The site addressed here set a mixed chemical problem: basic side chains lay close to acidic ones, small apolar residues sat between them, and a loop offered much of its own backbone for hydrogen bonding. A binder had to satisfy charge and polarity without losing its apolar contacts. The target was the bacterial excisionase, a member of a family of small DNA-binding proteins that help direct site-specific recombination, and the binder was an antibody Fv. Every structure and every outcome below came from a structure prediction model, and none has been tested at the bench. Residues are numbered sequentially along each chain.

Target, excisionase: MTITYVKLGWVKAKIIEQHKGFTDDALNRMRQTGKIVEGVHWKKVRGVVVYNYEKLDEYFDNDGIAA

Starting binder, heavy and light variable domains: VH: QVQLQQPGTELVKPGASVKLSCKASGYTFTNYLIHWVKQRPGQGLEWIGHIVFENGYTNYNEKFKRMATLTVDKSSSTAYMQLSSLTSEDSAVYYCARFHYNRGVLFDYWGQGTSVTVSS VL: EIQMTQTTSSLSASLGDRVTISCRASQDIDDDLNWYQQKPDGTVKLLIYYTSNLYSGVPSRFSGSGSGTDYSLTISNLEQEDIATYFCQQVFQMPYTFGGGTKLEIK

Computed backbone of the complex, before any changes:
Amino acid sequence: MTITYVKLGWVKAKIIEQHKGFTDDALNRMRQTGKIVEGVHWKKVRGVVVYNYEKLDEYFDNDGIAA
Amino acid sequence: QVQLQQPGTELVKPGASVKLSCKASGYTFTNYLIHWVKQRPGQGLEWIGHIVFENGYTNYNEKFKRMATLTVDKSSSTAYMQLSSLTSEDSAVYYCARFHYNRGVLFDYWGQGTSVTVSS
Amino acid sequence: EIQMTQTTSSLSASLGDRVTISCRASQDIDDDLNWYQQKPDGTVKLLIYYTSNLYSGVPSRFSGSGSGTDYSLTISNLEQEDIATYFCQQVFQMPYTFGGGTKLEIK
Repeated sequence: MTITYVKLGWVKAKIIEQHKGFTDDALNRMRQTGKIVEGVHWKKVRGVVVYNYEKLDEYFDNDGIAA
Repeated sequence: QVQLQQPGTELVKPGASVKLSCKASGYTFTNYLIHWVKQRPGQGLEWIGHIVFENGYTNYNEKFKRMATLTVDKSSSTAYMQLSSLTSEDSAVYYCARFHYNRGVLFDYWGQGTSVTVSS
Repeated sequence: EIQMTQTTSSLSASLGDRVTISCRASQDIDDDLNWYQQKPDGTVKLLIYYTSNLYSGVPSRFSGSGSGTDYSLTISNLEQEDIATYFCQQVFQMPYTFGGGTKLEIK
């Protein structure tokens, strides 16, 4: 059996919460700190904040190791 | 070796603009931002803003938004900061620094800084 | 914006001493605090990130501690090469802000 993973791409906070458990408030906090970066992990589309699911996976899988 | 090369000095006249360069080398730029920091003589450091090297997205400290413009040229691996309508208050050393966007907010490598002197 | 205060602007110490540099934030910054060393020639290096994590290649005589609003950098067994100005930086909230710096001199 071959398992194929579908890229989710740019999604609203609700999808991130359902899959990763981070609330909209937590994500908003991360945006305010700049820990997640506009143009990389999130962007605005017509005033609505969306997140790149795969880029957030990269961020959360990183354990804070510098250089 | 990771390097952020900046010119050593720039002399400009009041009211003019200057474009400062920061040439990156010795690493793969894919996951990095370039930040810019101002230091007036004998004073602390001020964060100006950052630019995502790969796609040119910017974020600015509101204090600098009206006078600083950040750009990148991916083909030359160079980030730029243009400072406009300069006054003597803008005489300072301007650093660029890099930040890996998945590893927390930390500026792990800095350029040597460009000393900008605004002379009347 | 968050104000970062390093009350001591200049500090003199002897080789081999243990020195502590203080940094206070105007609000709780949840350990989002970095330390930088600026040598007399202007060279800037990251020492400590997230309050207490030693950056790669930094000597173990450097350490960081603190929480809430109060943070410190400790240098044990002071060496000649440690002559520098030390800056704290909060990264809890944009715009990121720095302390005013503490200049360390060897007597």

In the starting model, heavy L33, V52, F99 and Y101 covered target V37 and V40, while heavy N55 hydrogen-bonded to the backbone of G39. Heavy N102 reached H41, E58, Y59 and N62. Light D32 formed a salt bridge with K35, and light F92, M94 and Y96 lined R29, Q32 and T33. Each variant below was built on the incumbent, the best design up to that point.

The first variant carried light Q93R, in CDR-L3, where Q93 had made only light contact with target Q32 and T33. After the swap, the binder was predicted to show a gain in affinity over the starting design, and R93 was carried forward. R93 touched the same two residues just as lightly, so the contacts did not explain the gain.

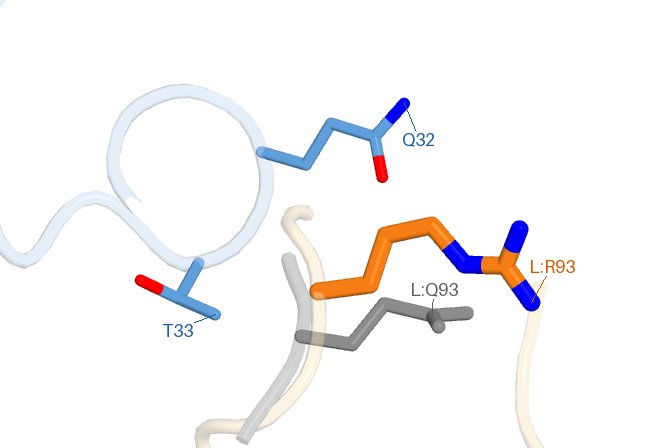
Light Q93R beside target Q32 and T33, with the old side chain in gray, the new one in orange and the target's residues in blue. Each close-up shows one of several predicted models, with close polar atoms joined by dashes; some don't hold up in repeat predictions, and the text doesn't count them.

The next variant combined heavy N31D, F99Q and Y101I. N31 had no steady contact, F99 packed against target V37, and Y101 packed on V40 and H41 and hydrogen-bonded to K55. After these swaps, the predicted affinity for the target was much higher, and all three became part of the incumbent. Q99 only grazed G34, I101 lightly touched K35, V37, V40, H41 and Y59, and heavy V105 now packed on G34. The visible contacts had thinned, so they did not account for the gain, nor could it be assigned to one swap.

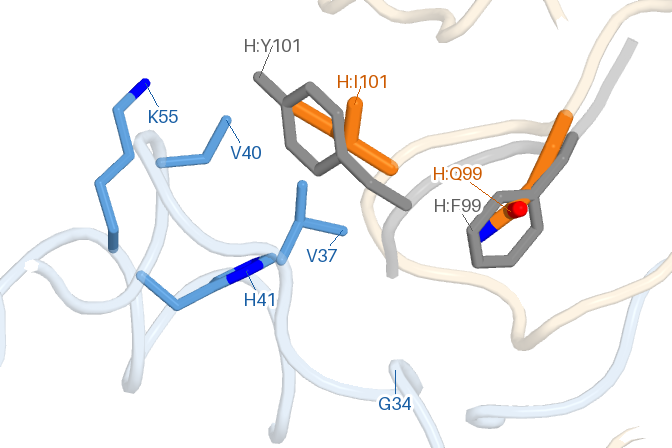
Heavy Y101I and F99Q near target G34, V37, V40, H41 and K55.

Heavy Y57E was then tried alone. Y57, in CDR-H2, packed on target E38 and G39. The mutation was predicted to compromise affinity for the target, and Y57 was retained. E57 made only slight contact with the same pair, although light Y49 gained packing on A66. Placing a second negative charge near E38 was probably unfavorable.

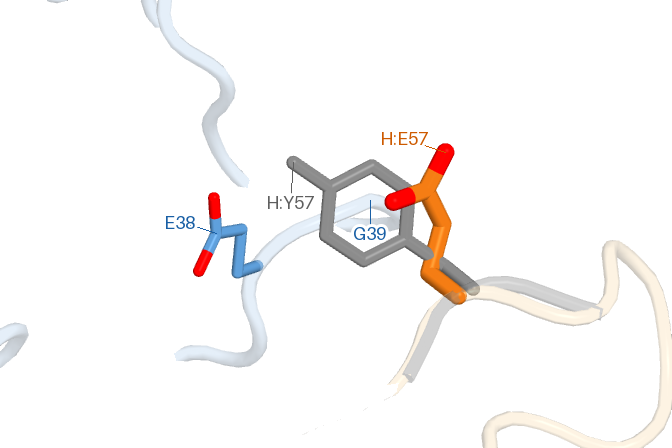
Heavy Y57E facing target E38 and G39.

Another variant joined heavy Y57F, R103L and L106A. Y57 packed on target E38 and G39, R103 lightly touched N62, I65 and A66, and L106 had no steady contact. Given these swaps, the model expected binding that was greatly diminished, and the incumbent stood. F57 kept its packing and L103 packed on N62, so the contacts explained little; the loss of arginine's charge may have contributed.

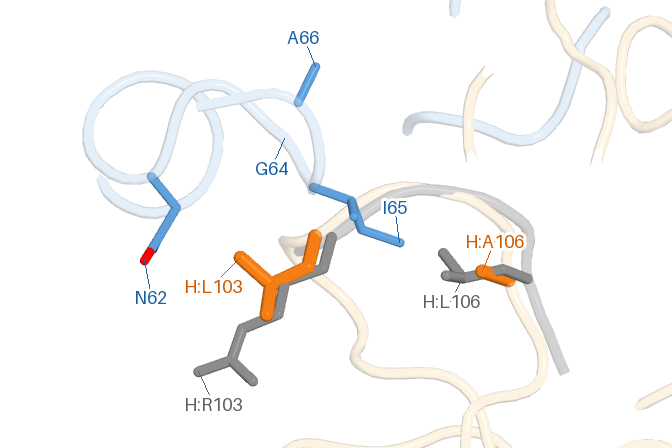
Heavy R103L and L106A near target N62, G64, I65 and A66.

Heavy H100T and N102H were next combined with light Y96I. H100 brushed target N62; N102 hydrogen-bonded to H41 and packed on E58, Y59 and N62; Y96 hydrogen-bonded to the backbone of T33. After the swaps, the binder was predicted to show a large loss in affinity relative to the incumbent, which was kept. H102 packed only on N62, while T100 and I96 had no steady contact. Heavy I101 gained packing on V40 and a backbone hydrogen bond to H41, but light Y50 lost its packing on K35. The lost polar contacts at 102 and 96 probably mattered, in unknown proportion.

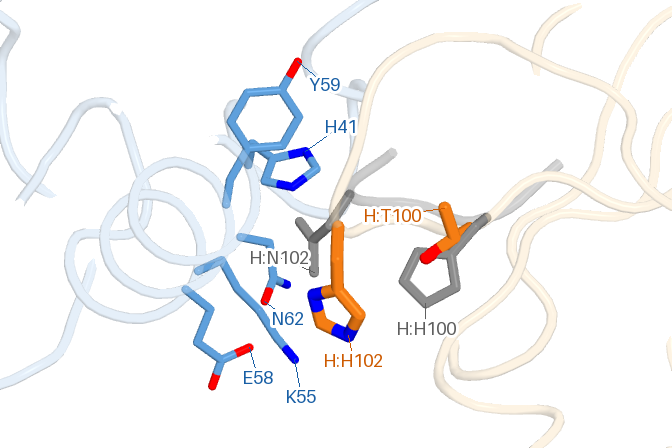
Heavy N102H and H100T near target H41, K55, E58, Y59 and N62.

A further variant carried heavy I101E and N102T with light D32E. I101 lightly touched target K35, V37, V40, H41 and Y59, N102 held its polar contacts around H41, and D32 formed the salt bridge with K35. After these swaps, the predicted affinity was far lower, and none was adopted. The model did not place the new residues reliably, so no contacts could be read. A charged side chain at 101, beside V37 and V40, may have been poorly suited.

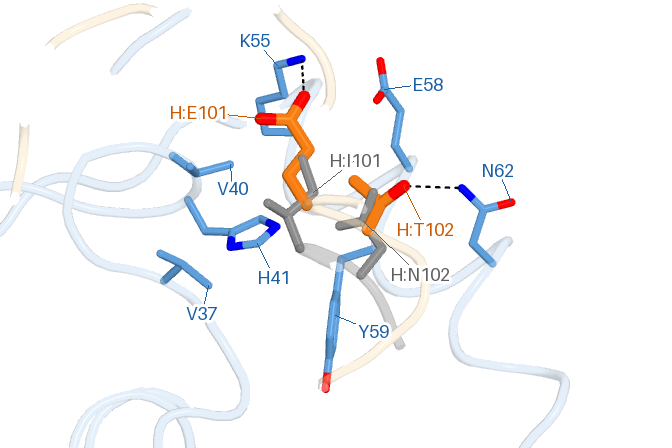
Heavy N102T and I101E near target V37, V40, H41, K55, E58, Y59 and N62.

Four light-chain swaps followed together: Y55T, F92Y, R93Q and Y96Q, the third restoring the starting residue. Y55 grazed target A67, F92 lightly touched Q32 and T33, R93 touched Q32, and Y96 hydrogen-bonded to the backbone of T33. Together the mutations were predicted to boost affinity for the target, and all four were carried forward. Y92 packed on R29 and its backbone hydrogen-bonded there. M94 regained a backbone-to-backbone hydrogen bond with Q32 and packed on T33 and G34. Q93 and Q96 made only light contacts, and T55 none. The new contacts at R29 plausibly helped, but no single swap could be credited.

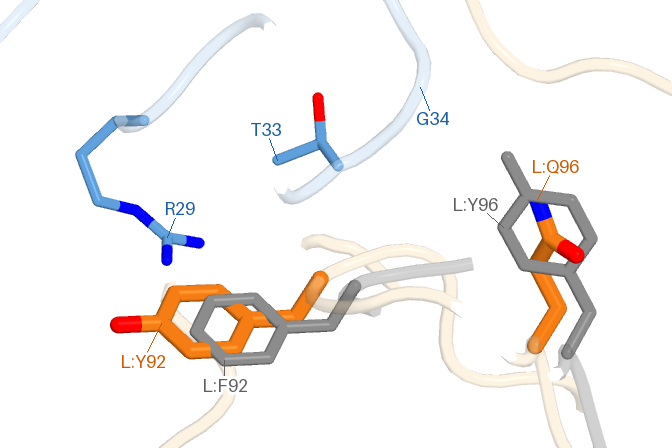
Light F92Y and Y96Q near target R29, T33 and G34.

Heavy R103F was then joined with light Y92R and Q96L. R103 now hydrogen-bonded to target N62 and packed on N62 and I65, Y92 held R29, and Q96 touched T33. Given these swaps, the model expected binding that was severely diminished, and the incumbent remained. F103 packed only on N62, R92 merely grazed Q32 and T33, and L96 had no steady contact. Heavy I101 gained packing on V40, but M94 lost its hydrogen bond with Q32. Like charges at light R92 and target R29 probably disfavored each other.

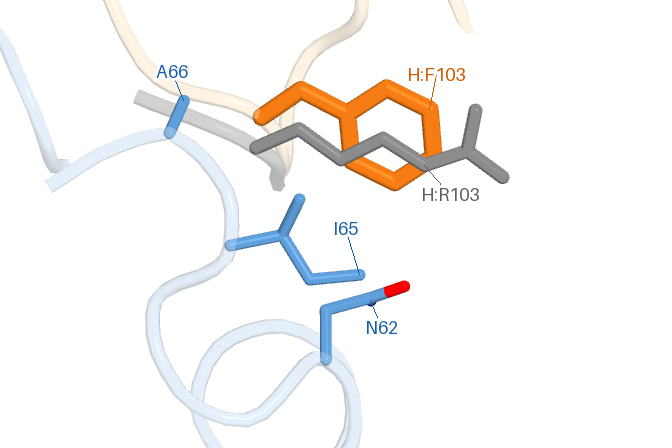
Heavy R103F near target N62, I65 and A66.

Light Y49T tested a framework position whose tyrosine lightly touched target I65. After the swap, the binder was predicted to show parity in affinity with the incumbent, which was left unchanged. T49 made no steady contact, while heavy N59 gained a hydrogen bond to E38. The tyrosine's slight contact was apparently dispensable.

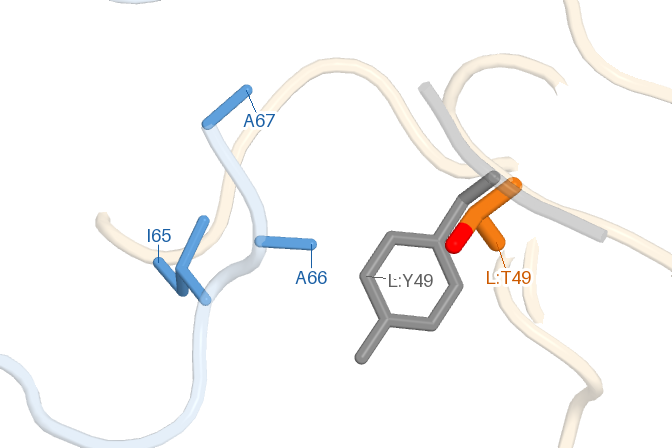
Light Y49T near target I65, A66 and A67.

Heavy V105I was also made alone, at a CDR-H3 valine that packed on target G34 and K35. After the swap, the predicted affinity was lower, and V105 was kept. I105 packed on T33 as well, and light Y50 gained packing on I65, but heavy N102 lost its hydrogen bond to the backbone of Y59. The larger side chain may have cost more than its added contact returned.

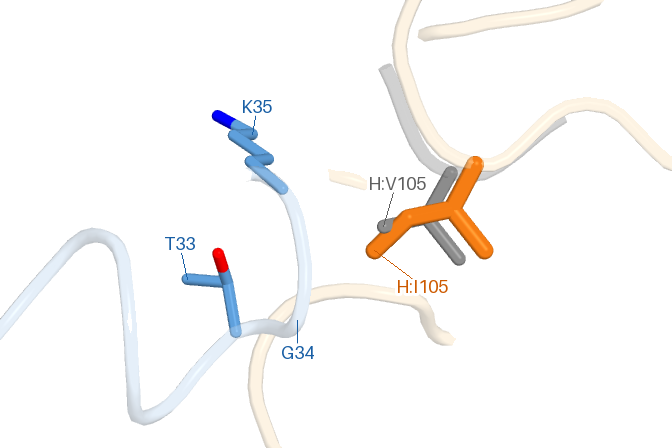
Heavy V105I against target T33, G34 and K35.

The next variant combined heavy N55H and G104V with light Y92H. N55 hydrogen-bonded to the backbone of target G39, G104 grazed K35 and A66, and Y92 held R29. The mutations were predicted to compromise affinity severely, and the incumbent stayed. H55 only brushed G39 and V40, V104 packed on G64, and H92 lightly touched T33. Losing the polar contact at G39 and the packing at R29 was a likely, though unseparated, cause.

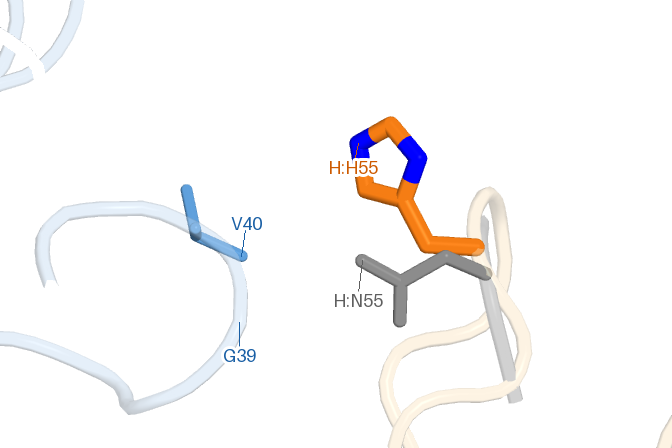
Heavy N55H near target G39 and V40.

Heavy V52T, Y57H and N102Y were then combined. V52 packed on target V40. Y57 hydrogen-bonded to E38 and packed on E38 and G39. N102 hydrogen-bonded to H41 and to the backbone of Y59, and packed on E58, Y59 and N62. Given these swaps, the model expected sharply diminished binding, so none was kept. T52 only grazed V37 and V40, and H57 kept its packing but not its hydrogen bond. Y102 packed broadly and hydrogen-bonded to K55, yet lost both of asparagine's hydrogen bonds. Its greater size apparently did not compensate.

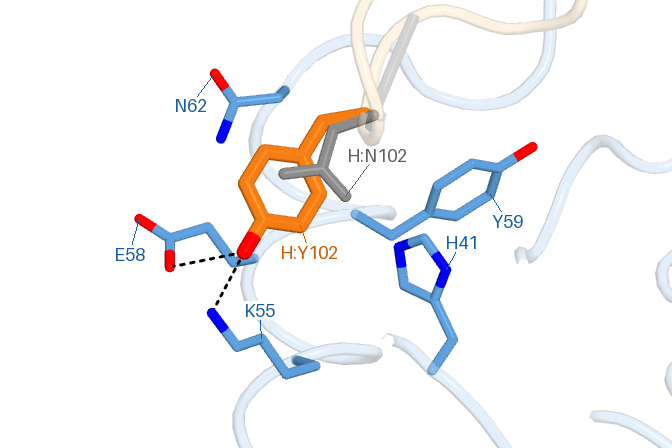
Heavy N102Y near target H41, K55, E58, Y59 and N62.

Heavy I101Y, light T55Y and light Y92F together returned three positions to their starting residues. I101 lightly touched several target residues around V40, T55 had no steady contact, and Y92 held R29. After the swaps, the binder was predicted to show a loss in affinity relative to the incumbent, which was retained. Y101 packed on V40, Y55 touched nothing steadily, and F92 kept both contacts with R29. Heavy N102 and R103 lost hydrogen bonds to the Y59 backbone and N62, respectively; the bulkier ring at 101 may have disturbed them.

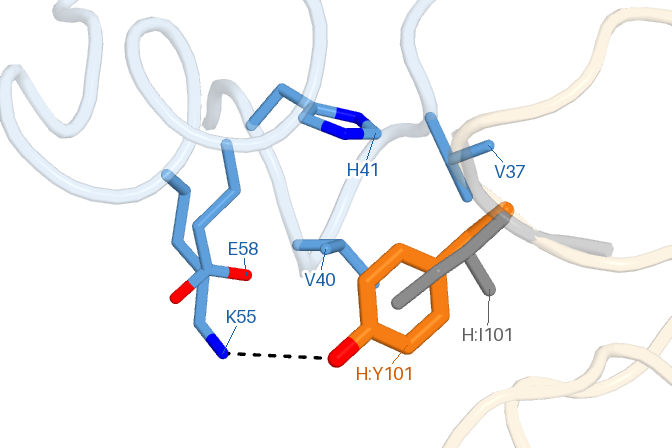
Heavy I101Y near target V37, V40, H41, K55 and E58.

Another heavy-chain variant carried N59G, R103G and V105L. N59 grazed target E38, R103 bound N62 and packed on I65, and V105 packed on G34 and K35. After these swaps, the predicted affinity was far lower, and the incumbent was unchanged. G59 made no steady contact, G103 barely met G64, and L105 packed only on G34. Heavy I101 gained packing on V40 and light Y92 a hydrogen bond to R29, without evident compensation. Glycine's lack of a side chain at 103 was a plausible contributor.

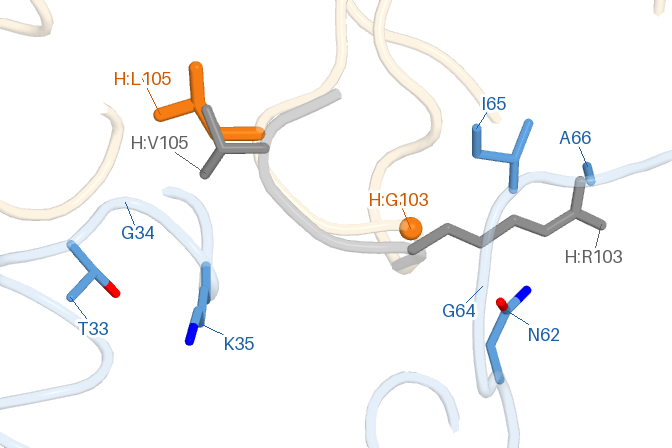
Heavy V105L and R103G near target T33, G34, K35, N62, G64, I65 and A66.

Light M94Y was tested alone. M94 shared a backbone-to-backbone hydrogen bond with target Q32 and packed on T33 and G34. The mutation was predicted to spare affinity for the target, and M94 was kept. Y94 packed only on G34, light Y50 gained packing on I65, and two heavy-chain contacts, N102 with the Y59 backbone and V105 with K35, were lost. The contacts alone would not have suggested parity.

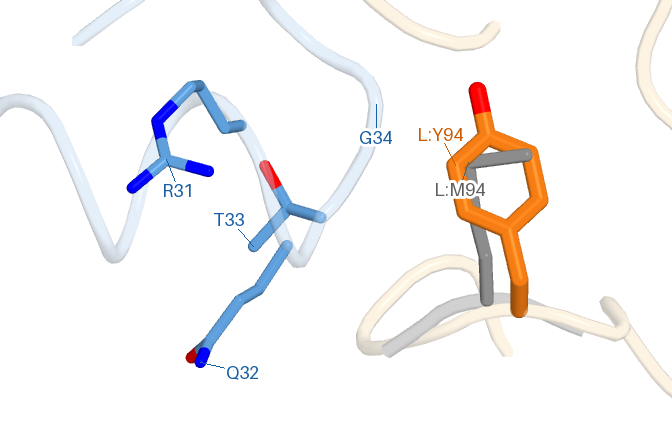
Light M94Y near target R31, Q32, T33 and G34.

Heavy R103S was combined with light D32S, Y50T and Y92E. R103 bound target N62 and packed on I65, D32 formed the salt bridge with K35, Y50 packed on K35 and A67, and Y92 held R29. Given these swaps, the model expected diminished binding, and the incumbent was retained. S103 packed on A66, S32 and T50 had no steady contact, and E92 only grazed T33. Loss of the charge pairing with K35 probably contributed.

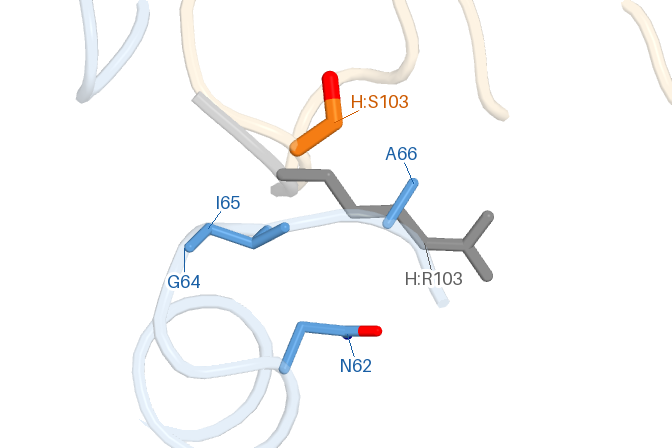
Heavy R103S near target N62, G64, I65 and A66.

A heavy-chain variant joined V52P, N55L, I101F and V105I. V52 packed on target V40, N55 hydrogen-bonded to the backbone of G39, I101 made light contacts around V40, and V105 packed on G34 and K35. After the swaps, the binder was predicted to show a large loss in affinity relative to the incumbent, which stood. P52 only brushed E38 and L55 had no steady contact, whereas F101 packed on V40 and H41 and I105 kept its packing. Leucine's apolar side chain could not replace the hydrogen bond to G39, a probable part of the loss.

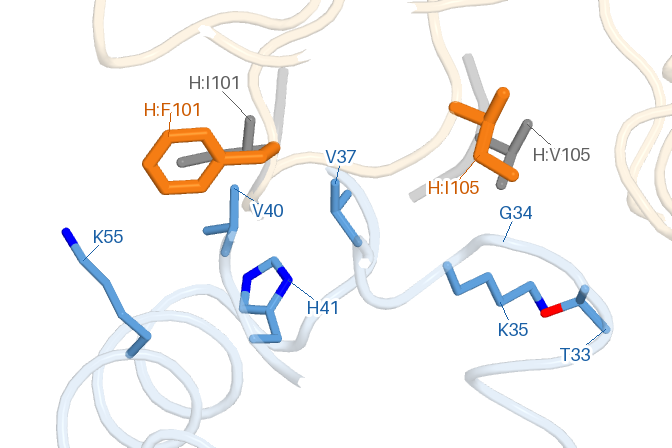
Heavy I101F and V105I near target T33, G34, K35, V37, V40, H41 and K55.

The best design overall was therefore the incumbent set by the four light-chain swaps. It differed from the start by heavy N31D, F99Q and Y101I and light Y55T, F92Y and Y96Q, and its predicted affinity was far higher than the starting design's.

Final binder, heavy and light variable domains: VH: QVQLQQPGTELVKPGASVKLSCKASGYTFTDYLIHWVKQRPGQGLEWIGHIVFENGYTNYNEKFKRMATLTVDKSSSTAYMQLSSLTSEDSAVYYCARQHINRGVLFDYWGQGTSVTVSS VL: EIQMTQTTSSLSASLGDRVTISCRASQDIDDDLNWYQQKPDGTVKLLIYYTSNLTSGVPSRFSGSGSGTDYSLTISNLEQEDIATYFCQQVYQMPQTFGGGTKLEIK

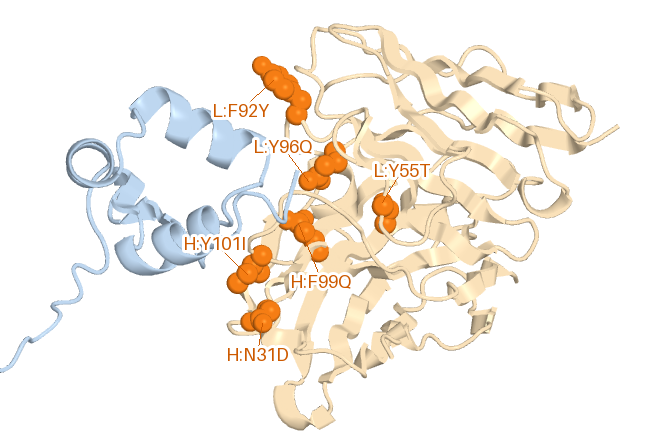
The whole final complex, with the target in pale blue, the binder in pale orange and the side chains that differ from the start as orange spheres.

For this target, the predictions favored a binder that met each patch with matching chemistry. The clearest lessons came from single swaps: heavy 57 favored tyrosine over glutamate beside E38, and heavy 105 favored valine over isoleucine against G34 and K35. Light 49 and 94 tolerated the one replacement each received.

Other lessons came from combined swaps and remain provisional. The predictions favored asparagine at heavy 102, for polar contacts with H41 and the Y59 backbone, and at heavy 55, for the G39 backbone. They favored arginine at heavy 103, near N62 and I65, and valine at heavy 52, against V40. Isoleucine at heavy 101 belonged to the best design, while glutamate, tyrosine and phenylalanine there appeared only in weaker variants. On the light chain, they favored aspartate at 32 to pair with K35, and an aromatic residue at 92 to pack on R29, since arginine, histidine and glutamate all lost that packing. Light 93 stayed unresolved: arginine helped alone, yet glutamine returned within a better combination.

The predictions therefore advised against adding negative charge beside E38, placing positive charge against R29, or giving up the polar contacts at G39, H41 and N62 for bulk alone. They also cautioned against judging a swap by its contact area, because the largest single-step gain came as visible contacts thinned.